Changing a minibinder against a YdhG-like protein from Roseivirga

A tyrosine on a loop is the landmark of this site on the target, a YdhG-like domain-containing protein from Roseivirga. The starting design, a 69-residue minibinder, leans on that ring with both of its first two helices and extends across the neighboring strands and loops. All structures and outcomes here are computational predictions, not measured results.

Target sequence: MGKMKSYNTVEEYFADQSSEVLNKLQQLRQCILEAAPHAEEKINYGIPCYALIENGKRDQQVMMAGYKNHISFYPFPTAIDAFKEELAPYTTGKGTVQFKIEEKLPLDLIKQIVIFRVKELNSTP

Starting binder sequence: DPVVEEIMNPALADGKDDQLYQAALTYGRENAPKGVSEAELKRRVSHYVRLIIKGKMTAKQFMRRIKQQ

Predicted structure:
């Protein structure tokens, strides 16, 4: 019986991805860290997680995941709502957006979304 | 919640069973009834994850069921 694989670090998670998925995840990671240079990078729910404030919980995190044919970005429902017009070309859910592997990432939009989340969290007492 | 629903979507699970299991286990640790042991939680999560992979349970059904006794 095979073991259920778990990752302790984002680097371990990345090492297990196809090269096309990895390339896209690294671009997304760069957008997150450019917009939030002090974010705490870790694994949560088995996927890369970026706490936007110290010890931030799920509503203070953004996350991402790799799949066979897309990557997912999890910027939280407030961000999806705030950018719904700009995100119209993409598949979205309540707090999720998917980017197909064969398409270019909207890097400036992704950075704007992360900046929005950082500002939202810094404005909330 | 949105993370758990997407990770446990069987249409996305091809080759990602470990990721699905880890997400389900994390959710269960946060939401299972008081007094459920780690061993019992893993048994329940493994059972539900097999059902999700087979298309016999949805992520929302899992999230409801893992909160029950």
């Amino acid at each position: 019986m095979g073991k259920m694989k778990s990752y302790n670090t984002v680097e371990e998670y990345f090492a297990d991805q196809s090269s096309e998925v990895l390339n896209k995840l690294q671009q997304l990671r760069q957008c997150i860290l450019e917009a939030a240079p002090h974010a705490e990078e870790k694994i949560n729910y088995g996927i890369p997680c970026y706490a936007l404030i110290e010890n931030g919980k799920r509503d203070q995190q953004v996350m991402m995941a790799g799949y066979k044919n897309h990557i997912s970005f999890y910027p939280f429902p407030t961000a999806i709502d705030a950018f719904k017009e700009e995100l119209a070309p993409y598949t979205t859910g309540k707090g999720t957006v998917q980017f197909k592997i064969e398409e270019k990432l909207p890097l400036d939009l992704i950075k704007q979304i992360v900046i929005f989340r950082v500002k939202e969290l810094n404005s909330t007492p | 919640d949105p993370v758990v629903e997407e990770i446990m979507n069987p249409a996305l699970a091809d080759g990602k069973d470990d990721q699905l299991y880890q997400a389900a286990l994390t959710y269960g640790r946060e939401n299972a009834p008081k007094g459920v042991s780690e061993a019992e939680l893993k048994r329940r999560v493994s059972h539900y994850v097999r059902l999700i992979i087979k298309g016999k349970m949805t992520a929302k059904q899992f999230m409801r069921r893992i909160k029950q006794q």

All changes are in the binder. Each round is built on the running best and compared with it, beginning with the starting design.

Round 1. Glu6, in the binder's first helix, lies against target Tyr74 and hydrogen-bonds to Ser72, Tyr74 and Gln98 on the target's strands. The change is p.Glu6Trp. The calculation strongly disfavors it, and it is dropped. No reliable binding mode emerges, probably because a bulky indole cannot accept hydrogen bonds from this polar cluster as a carboxylate does.

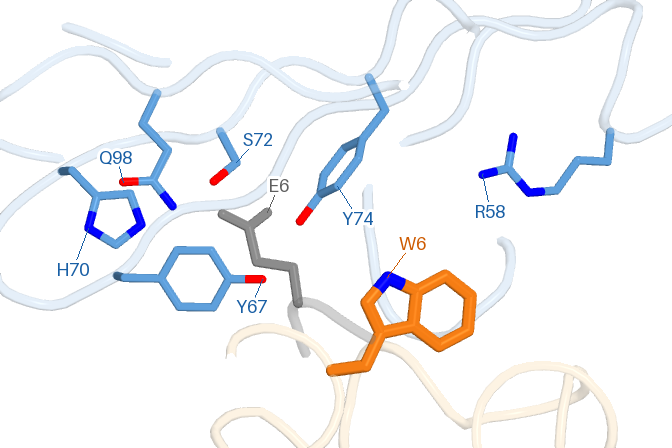
The change p.Glu6Trp near target Ser72, Tyr74 and Gln98, with the old side chain gray, the new one orange and target residues blue. Dashes in these pictures mark polar contacts in a single prediction; the text follows the consensus of the predictions, so the two can differ.

Round 2. The change p.Tyr27Phe removes the hydroxyl from a second-helix ring that rests on the target's loop tyrosine, Tyr45. Predicted binding is essentially unchanged, and the running best keeps its tyrosine. The phenylalanine only grazes Tyr45, which suggests that neither the hydroxyl nor close contact between these rings matters much.

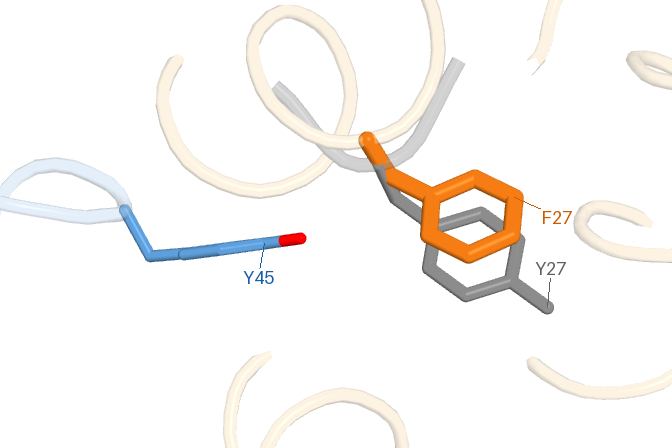
The change p.Tyr27Phe beside target Tyr45.

Round 3. Two changes come together, p.Asp1Tyr and p.Ile7Glu. Binder Asp1 forms a salt bridge with target Arg58, and Ile7, in the first helix, sits against target Ile47. The variant is predicted to bind far more weakly and is set aside. Its placement on the target is uncertain. Losing an ion pair and pressing a charge against a hydrocarbon side chain could each be costly, and this round cannot separate them.

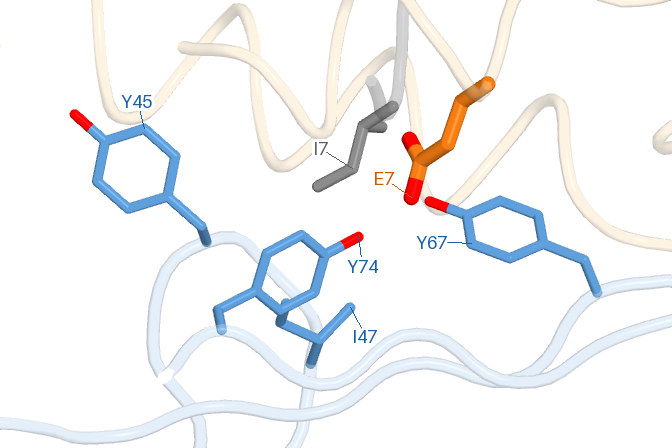
The change p.Ile7Glu among target Tyr45, Ile47, Tyr67 and Tyr74.

Round 4. This round pairs p.Glu6His with p.Gln19Met. Glu6 bonds to the target's Ser72, Tyr74 and Gln98, while Gln19, in the second helix, hydrogen-bonds to target Tyr13 and Tyr67 and touches Ile47. The modelled interaction gets weaker, so neither change is kept. The histidine retains bonds to Tyr74 and Gln98 and lies against target Tyr67, Tyr74 and Thr96, but gives up Ser72. The methionine touches Tyr67 without hydrogen bonding, and binder Leu12 loses its contact with that ring. A thinner polar network is a plausible cause, though either change could be responsible.

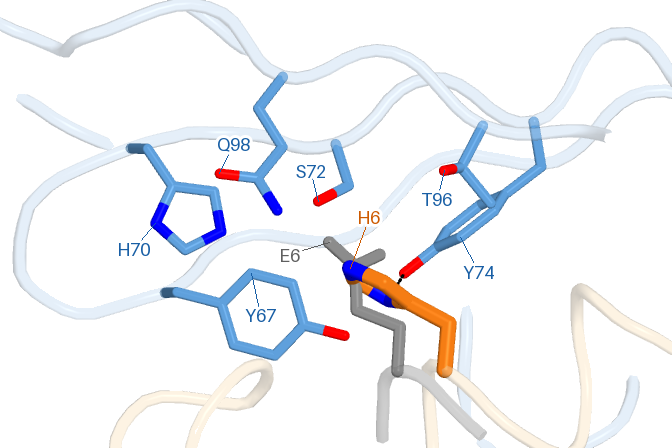
The change p.Glu6His with target Tyr67, Ser72, Tyr74, Thr96 and Gln98.

Round 5. The changes p.Asp1Asn and p.Tyr27Arg neutralize the partner of target Arg58 and put a positive charge in place of the ring beside target Tyr45. Together they are expected to hurt badly, and the running best stands. The calculation finds no convincing complex. Asparagine cannot form the salt bridge and arginine is a poor mimic of an aromatic ring, but their separate costs are unknown.

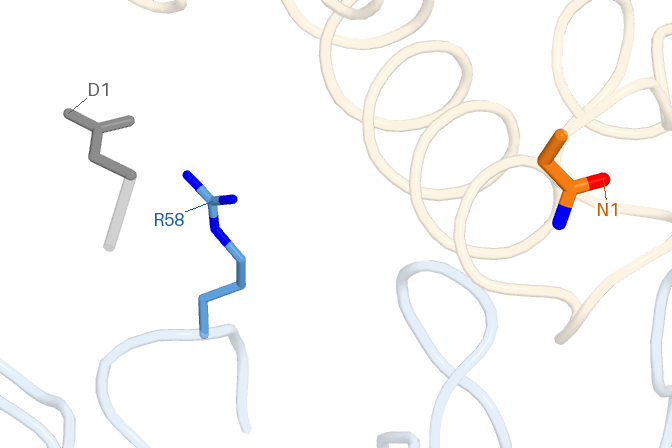
The change p.Asp1Asn next to target Arg58.

Round 6. A single change, p.Tyr27Asn, puts a small amide at the position next to target Tyr45. It is predicted to diminish binding sharply and is discarded. The binder has no well-defined position on the target. Since phenylalanine is tolerated while scarcely reaching Tyr45, a large hydrophobic ring may matter here partly for supporting the binder's own structure.

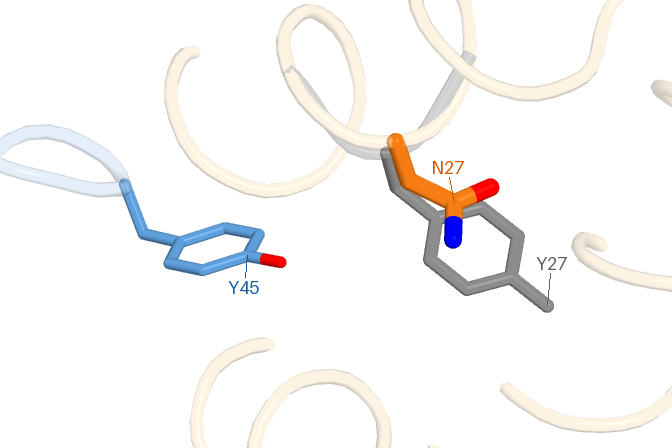
The change p.Tyr27Asn beside target Tyr45.

Round 7. Pro2, at the start of the first helix, rests against target Lys94, and the change is p.Pro2Val. This variant is predicted to bind more tightly and becomes the running best. Valine keeps the Lys94 contact, while binder Ile7 gains target Met63 and binder Leu12 leaves target Tyr67. In this model, binder Glu6 faces the target loop from Gly93 to Thr96. Removing proline's backbone constraint may let the helix settle differently, which would explain effects well away from the change.

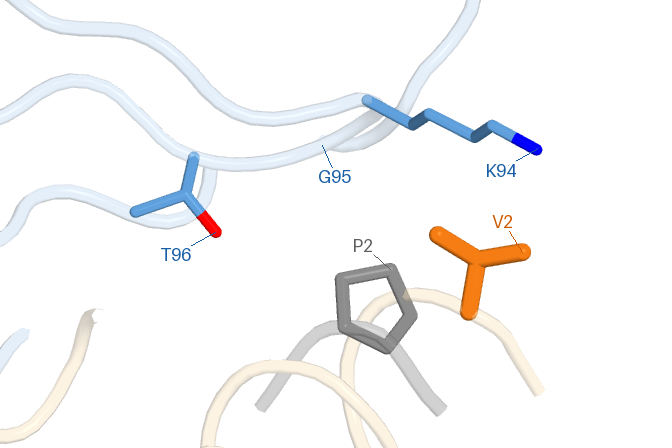
The change p.Pro2Val by target Lys94, Gly95 and Thr96.

Round 8. The changes are p.Val3Leu and p.Asp18Lys. In the running best, Val3 nestles among target Arg58, Tyr74, Phe76 and Gly95, and Asp18, in the second helix, touches target Met4. The pair is heavily disfavored by the calculation and is not retained. Leucine loses Arg58 but keeps the other neighbors, and lysine still touches Met4. Binder Gln22 gains target Gly46 and binder Glu30 forms a salt bridge with Arg58, while Ile7 loses target Met63. The larger leucine may displace the helix, or the reversed charge may sit poorly near target Lys5.

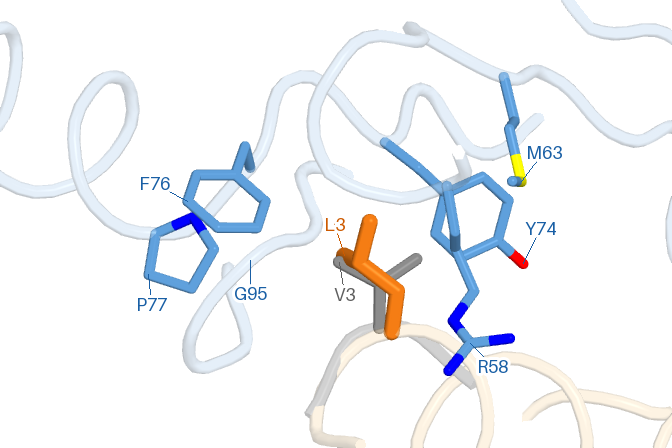
The change p.Val3Leu among target Arg58, Tyr74, Phe76 and Gly95.

Round 9. Glutamate enters at two places through p.Val3Glu and p.Thr26Glu. Val3 lies against the target's Tyr74 and Phe76 rings, and Thr26, in the second helix, against target Tyr45. The modelled interaction gets much weaker, and the running best is unchanged. No trustworthy arrangement of the two chains is found. Both changes replace a compact, branched side chain with a longer charged one at an aromatic surface, so either could interfere.

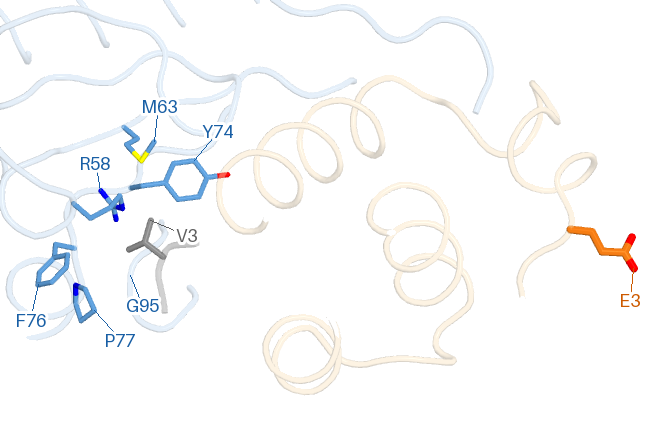
The change p.Val3Glu with target Arg58, Met63, Tyr74 and Phe76.

Round 10. Lys60, in the binder's fourth helix, has no persistent contact with the target, and p.Lys60Arg preserves its charge. The variant is predicted to bind far more weakly and is dropped. Arginine makes no lasting contact either, although binder Asp18 loses its hold on target Met4. The contacts do not explain so large an effect.

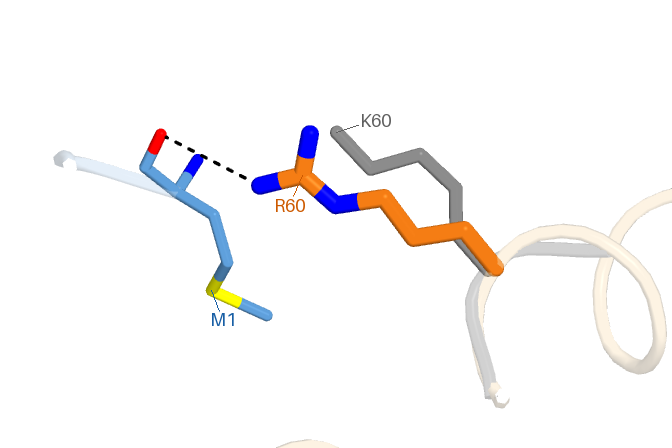
The change p.Lys60Arg, shown with target Met1.

Round 11. The change p.Gln19Tyr replaces the amide that hydrogen-bonds to target Tyr13 and Tyr67 and lies against Tyr13 and Ile47. It is expected to hurt binding, and glutamine stays. The new ring keeps the Tyr13 bond, spreads over target Ile47, Ala65, Gly66 and Tyr67, and bonds to the Gly66 backbone. However, the hydrogen bond to Tyr67 disappears, and binder Lys16 loses its own bond to Gly66. The extra packing apparently fails to repay the disturbed polar pairing.

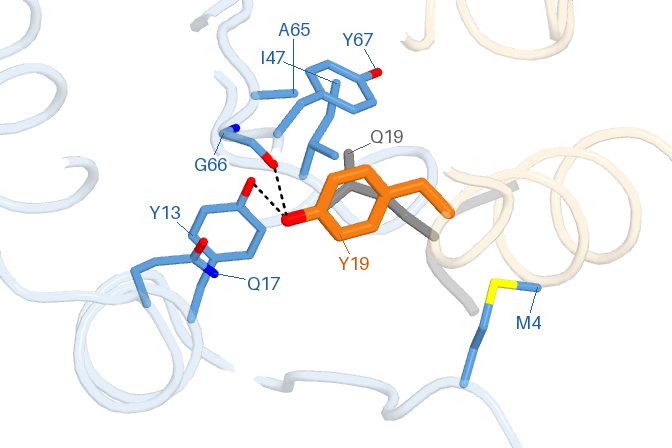
The change p.Gln19Tyr among target Tyr13, Ile47, Ala65, Gly66 and Tyr67.

Round 12. With p.Thr26Ser, a side chain resting on target Tyr45 loses only a methyl group. The calculation disfavors this by a wide margin, so threonine remains. The variant cannot be placed with confidence. The methyl, or the branched shape it creates, may be what fits this position to the tyrosine ring.

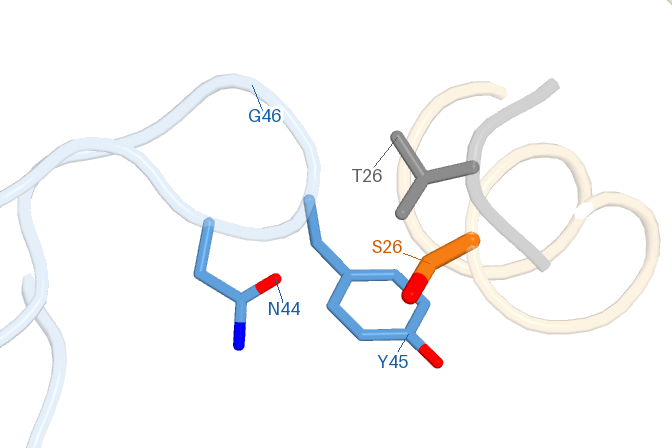
The change p.Thr26Ser near target Asn44, Tyr45 and Gly46.

Round 13. Leu12, in the first helix, now reaches the target through a backbone hydrogen bond to His70. The change is p.Leu12Arg. A steep fall in binding is predicted, and it is not carried forward. No dependable model of the complex results. Arginine could make the same backbone bond, so that contact does not explain the outcome; the leucine may help pack the binder itself.

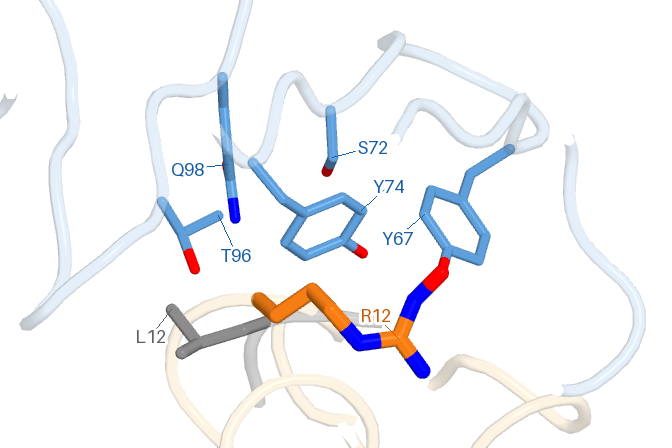
The change p.Leu12Arg with target Tyr67, Ser72, Tyr74 and Gln98.

Round 14. The change p.Val3Lys acts alone on the valine enclosed by target Arg58, Tyr74, Phe76 and Gly95. The modelled interaction weakens greatly, and valine is retained. The binding mode becomes uncertain. A long cation probably suits neither the aromatic surface nor the nearby arginine. The leucine and glutamate variants are consistent with a preference for something small and nonpolar, though each carries a second change.

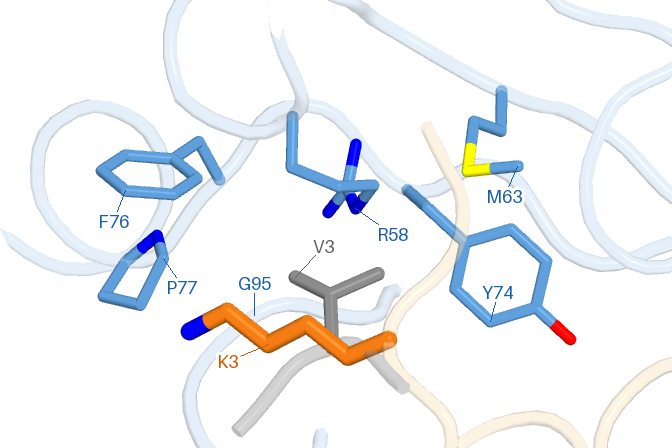
The change p.Val3Lys among target Arg58, Tyr74, Phe76 and Gly95.

Round 15. This round combines p.Glu6Arg and p.Gln19Asn. Glu6 lies along target Gly93 and Lys94, hydrogen-bonding to Thr96 and to the backbone of Lys94 and Gly95, while Gln19 links target Tyr13 and Tyr67. The combination is predicted to diminish binding severely and is set aside. It yields no credible docking. Arginine cannot take over a carboxylate's role as an acceptor, and asparagine may be too short to span the tyrosines, but neither is tested alone.

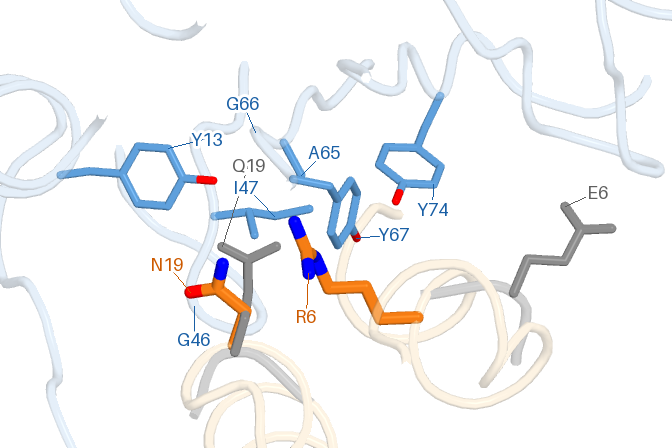
The changes p.Gln19Asn and p.Glu6Arg with target Tyr13, Ile47, Tyr67 and Tyr74.

Round 16. Here p.Thr26Glu is made by itself, at the threonine lying on target Tyr45. It is expected to hurt substantially, and the running best holds. Glutamate touches target Asn44 and Tyr45 and bonds to the Tyr45 backbone. Meanwhile, binder Val3 loses target Arg58 and Gly95, and binder Ile7 loses target Met63. The new bond may come at the price of shifting the binder. With serine also disfavored, threonine's particular shape seems to count.

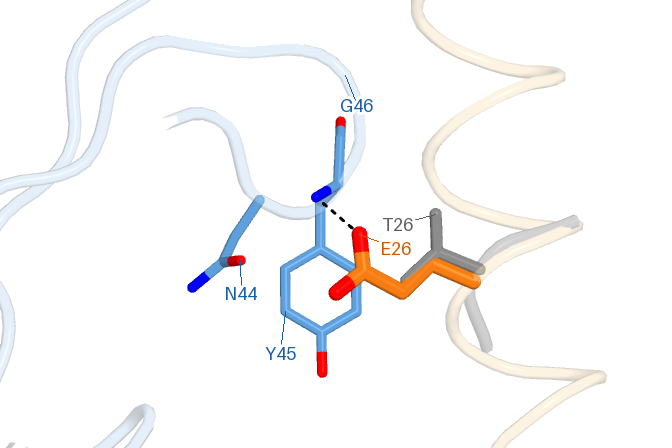
The change p.Thr26Glu beside target Asn44, Tyr45 and Gly46.

Round 17. Both p.Gln19Met and p.Ala23Pro fall in the second helix, where Gln19 bonds to target Tyr13 and Tyr67 and Ala23 sits against target Tyr45. Much weaker binding is predicted, and neither is kept. The calculation settles on no reliable complex. Methionine lacks the amide's hydrogen bonding and proline tends to disrupt a helix, so both are plausible contributors.

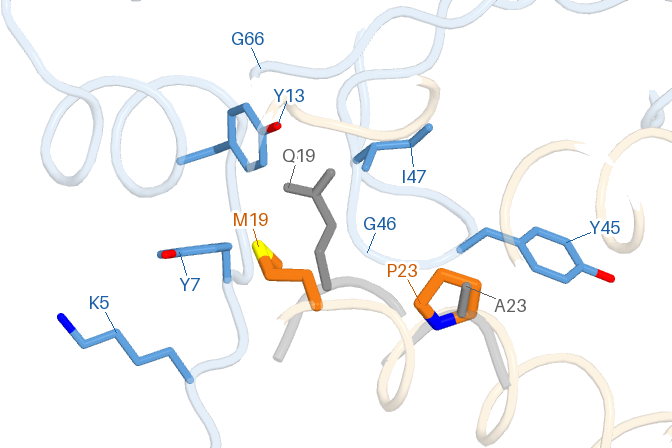
The changes p.Gln19Met and p.Ala23Pro with target Tyr13, Tyr45 and Ile47.

Round 18. The changes p.Pro10Asp and p.Ala13Tyr lie in the first helix. Pro10 has no lasting target contact, and Ala13 only brushes target Tyr67. The pair is predicted to boost binding greatly and becomes the running best. Asp10 lies against Tyr67 and hydrogen-bonds to target Ser72, Tyr74 and Gln98, the cluster that Glu6 engages in the starting design. The new binder tyrosine makes no steady target contact. Binder Val4 gains target Arg58, Glu6 gains the Thr96 backbone, and Ile7 gains Tyr45. Binder Val3 gives up target Arg58 and Gly95, and Lys16 loses its bond to target Gln17. Supplying the polar cluster with a carboxylate while removing a helix proline is a likely explanation, but neither change is isolated.

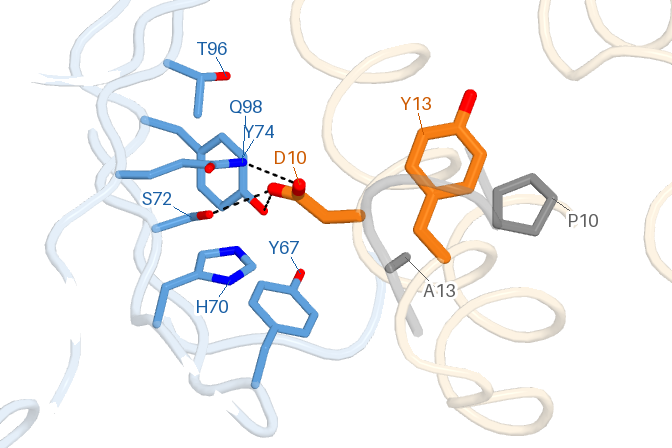
The changes p.Pro10Asp and p.Ala13Tyr with target Tyr67, Ser72, Tyr74 and Gln98.

The best design overall carries p.Pro2Val, p.Pro10Asp and p.Ala13Tyr. It is predicted to bind far more tightly than the starting design, and its interface is modelled with confidence.

Final binder sequence: DVVVEEIMNDALYDGKDDQLYQAALTYGRENAPKGVSEAELKRRVSHYVRLIIKGKMTAKQFMRRIKQQ

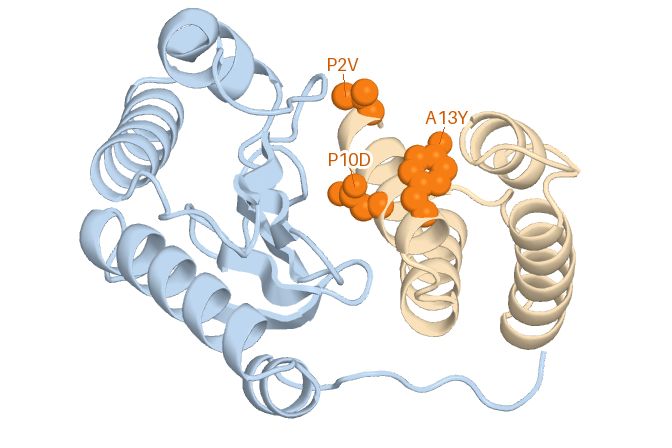
The final complex, with the target pale blue, the binder pale orange and the side chains that differ from the start as orange spheres.

The predictions favor a first helix that offers this target both carboxylates and compact hydrophobic groups. Binder Asp10 meets the target's Ser72, Tyr74 and Gln98, while Glu6 holds the loop from Gly93 to Thr96 and Asp1 pairs with Arg58. Between these polar anchors, binder Val3 fits against target Tyr74 and Phe76, and Ile7 against Tyr45, Ile47, Met63 and Tyr74. Valine is preferred to proline at position 2. The best design also has tyrosine at 13, whose own contribution is unknown.

On the second helix, the predictions favor glutamine at 19 for hydrogen bonding to target Tyr67, threonine at 26 against target Tyr45, and an aromatic ring at 27. Binder Ala23 and Glu30 complete the setting around Tyr45. Single changes argue against lysine at 3, tryptophan at 6, tyrosine at 19, serine or glutamate at 26, and asparagine at 27, as well as arginine at 12 or 60 for reasons the contacts leave open. Paired changes give less certain warnings against losing the charge at 1, adding one at 7, reversing it at 6 or 18, and placing proline at 23.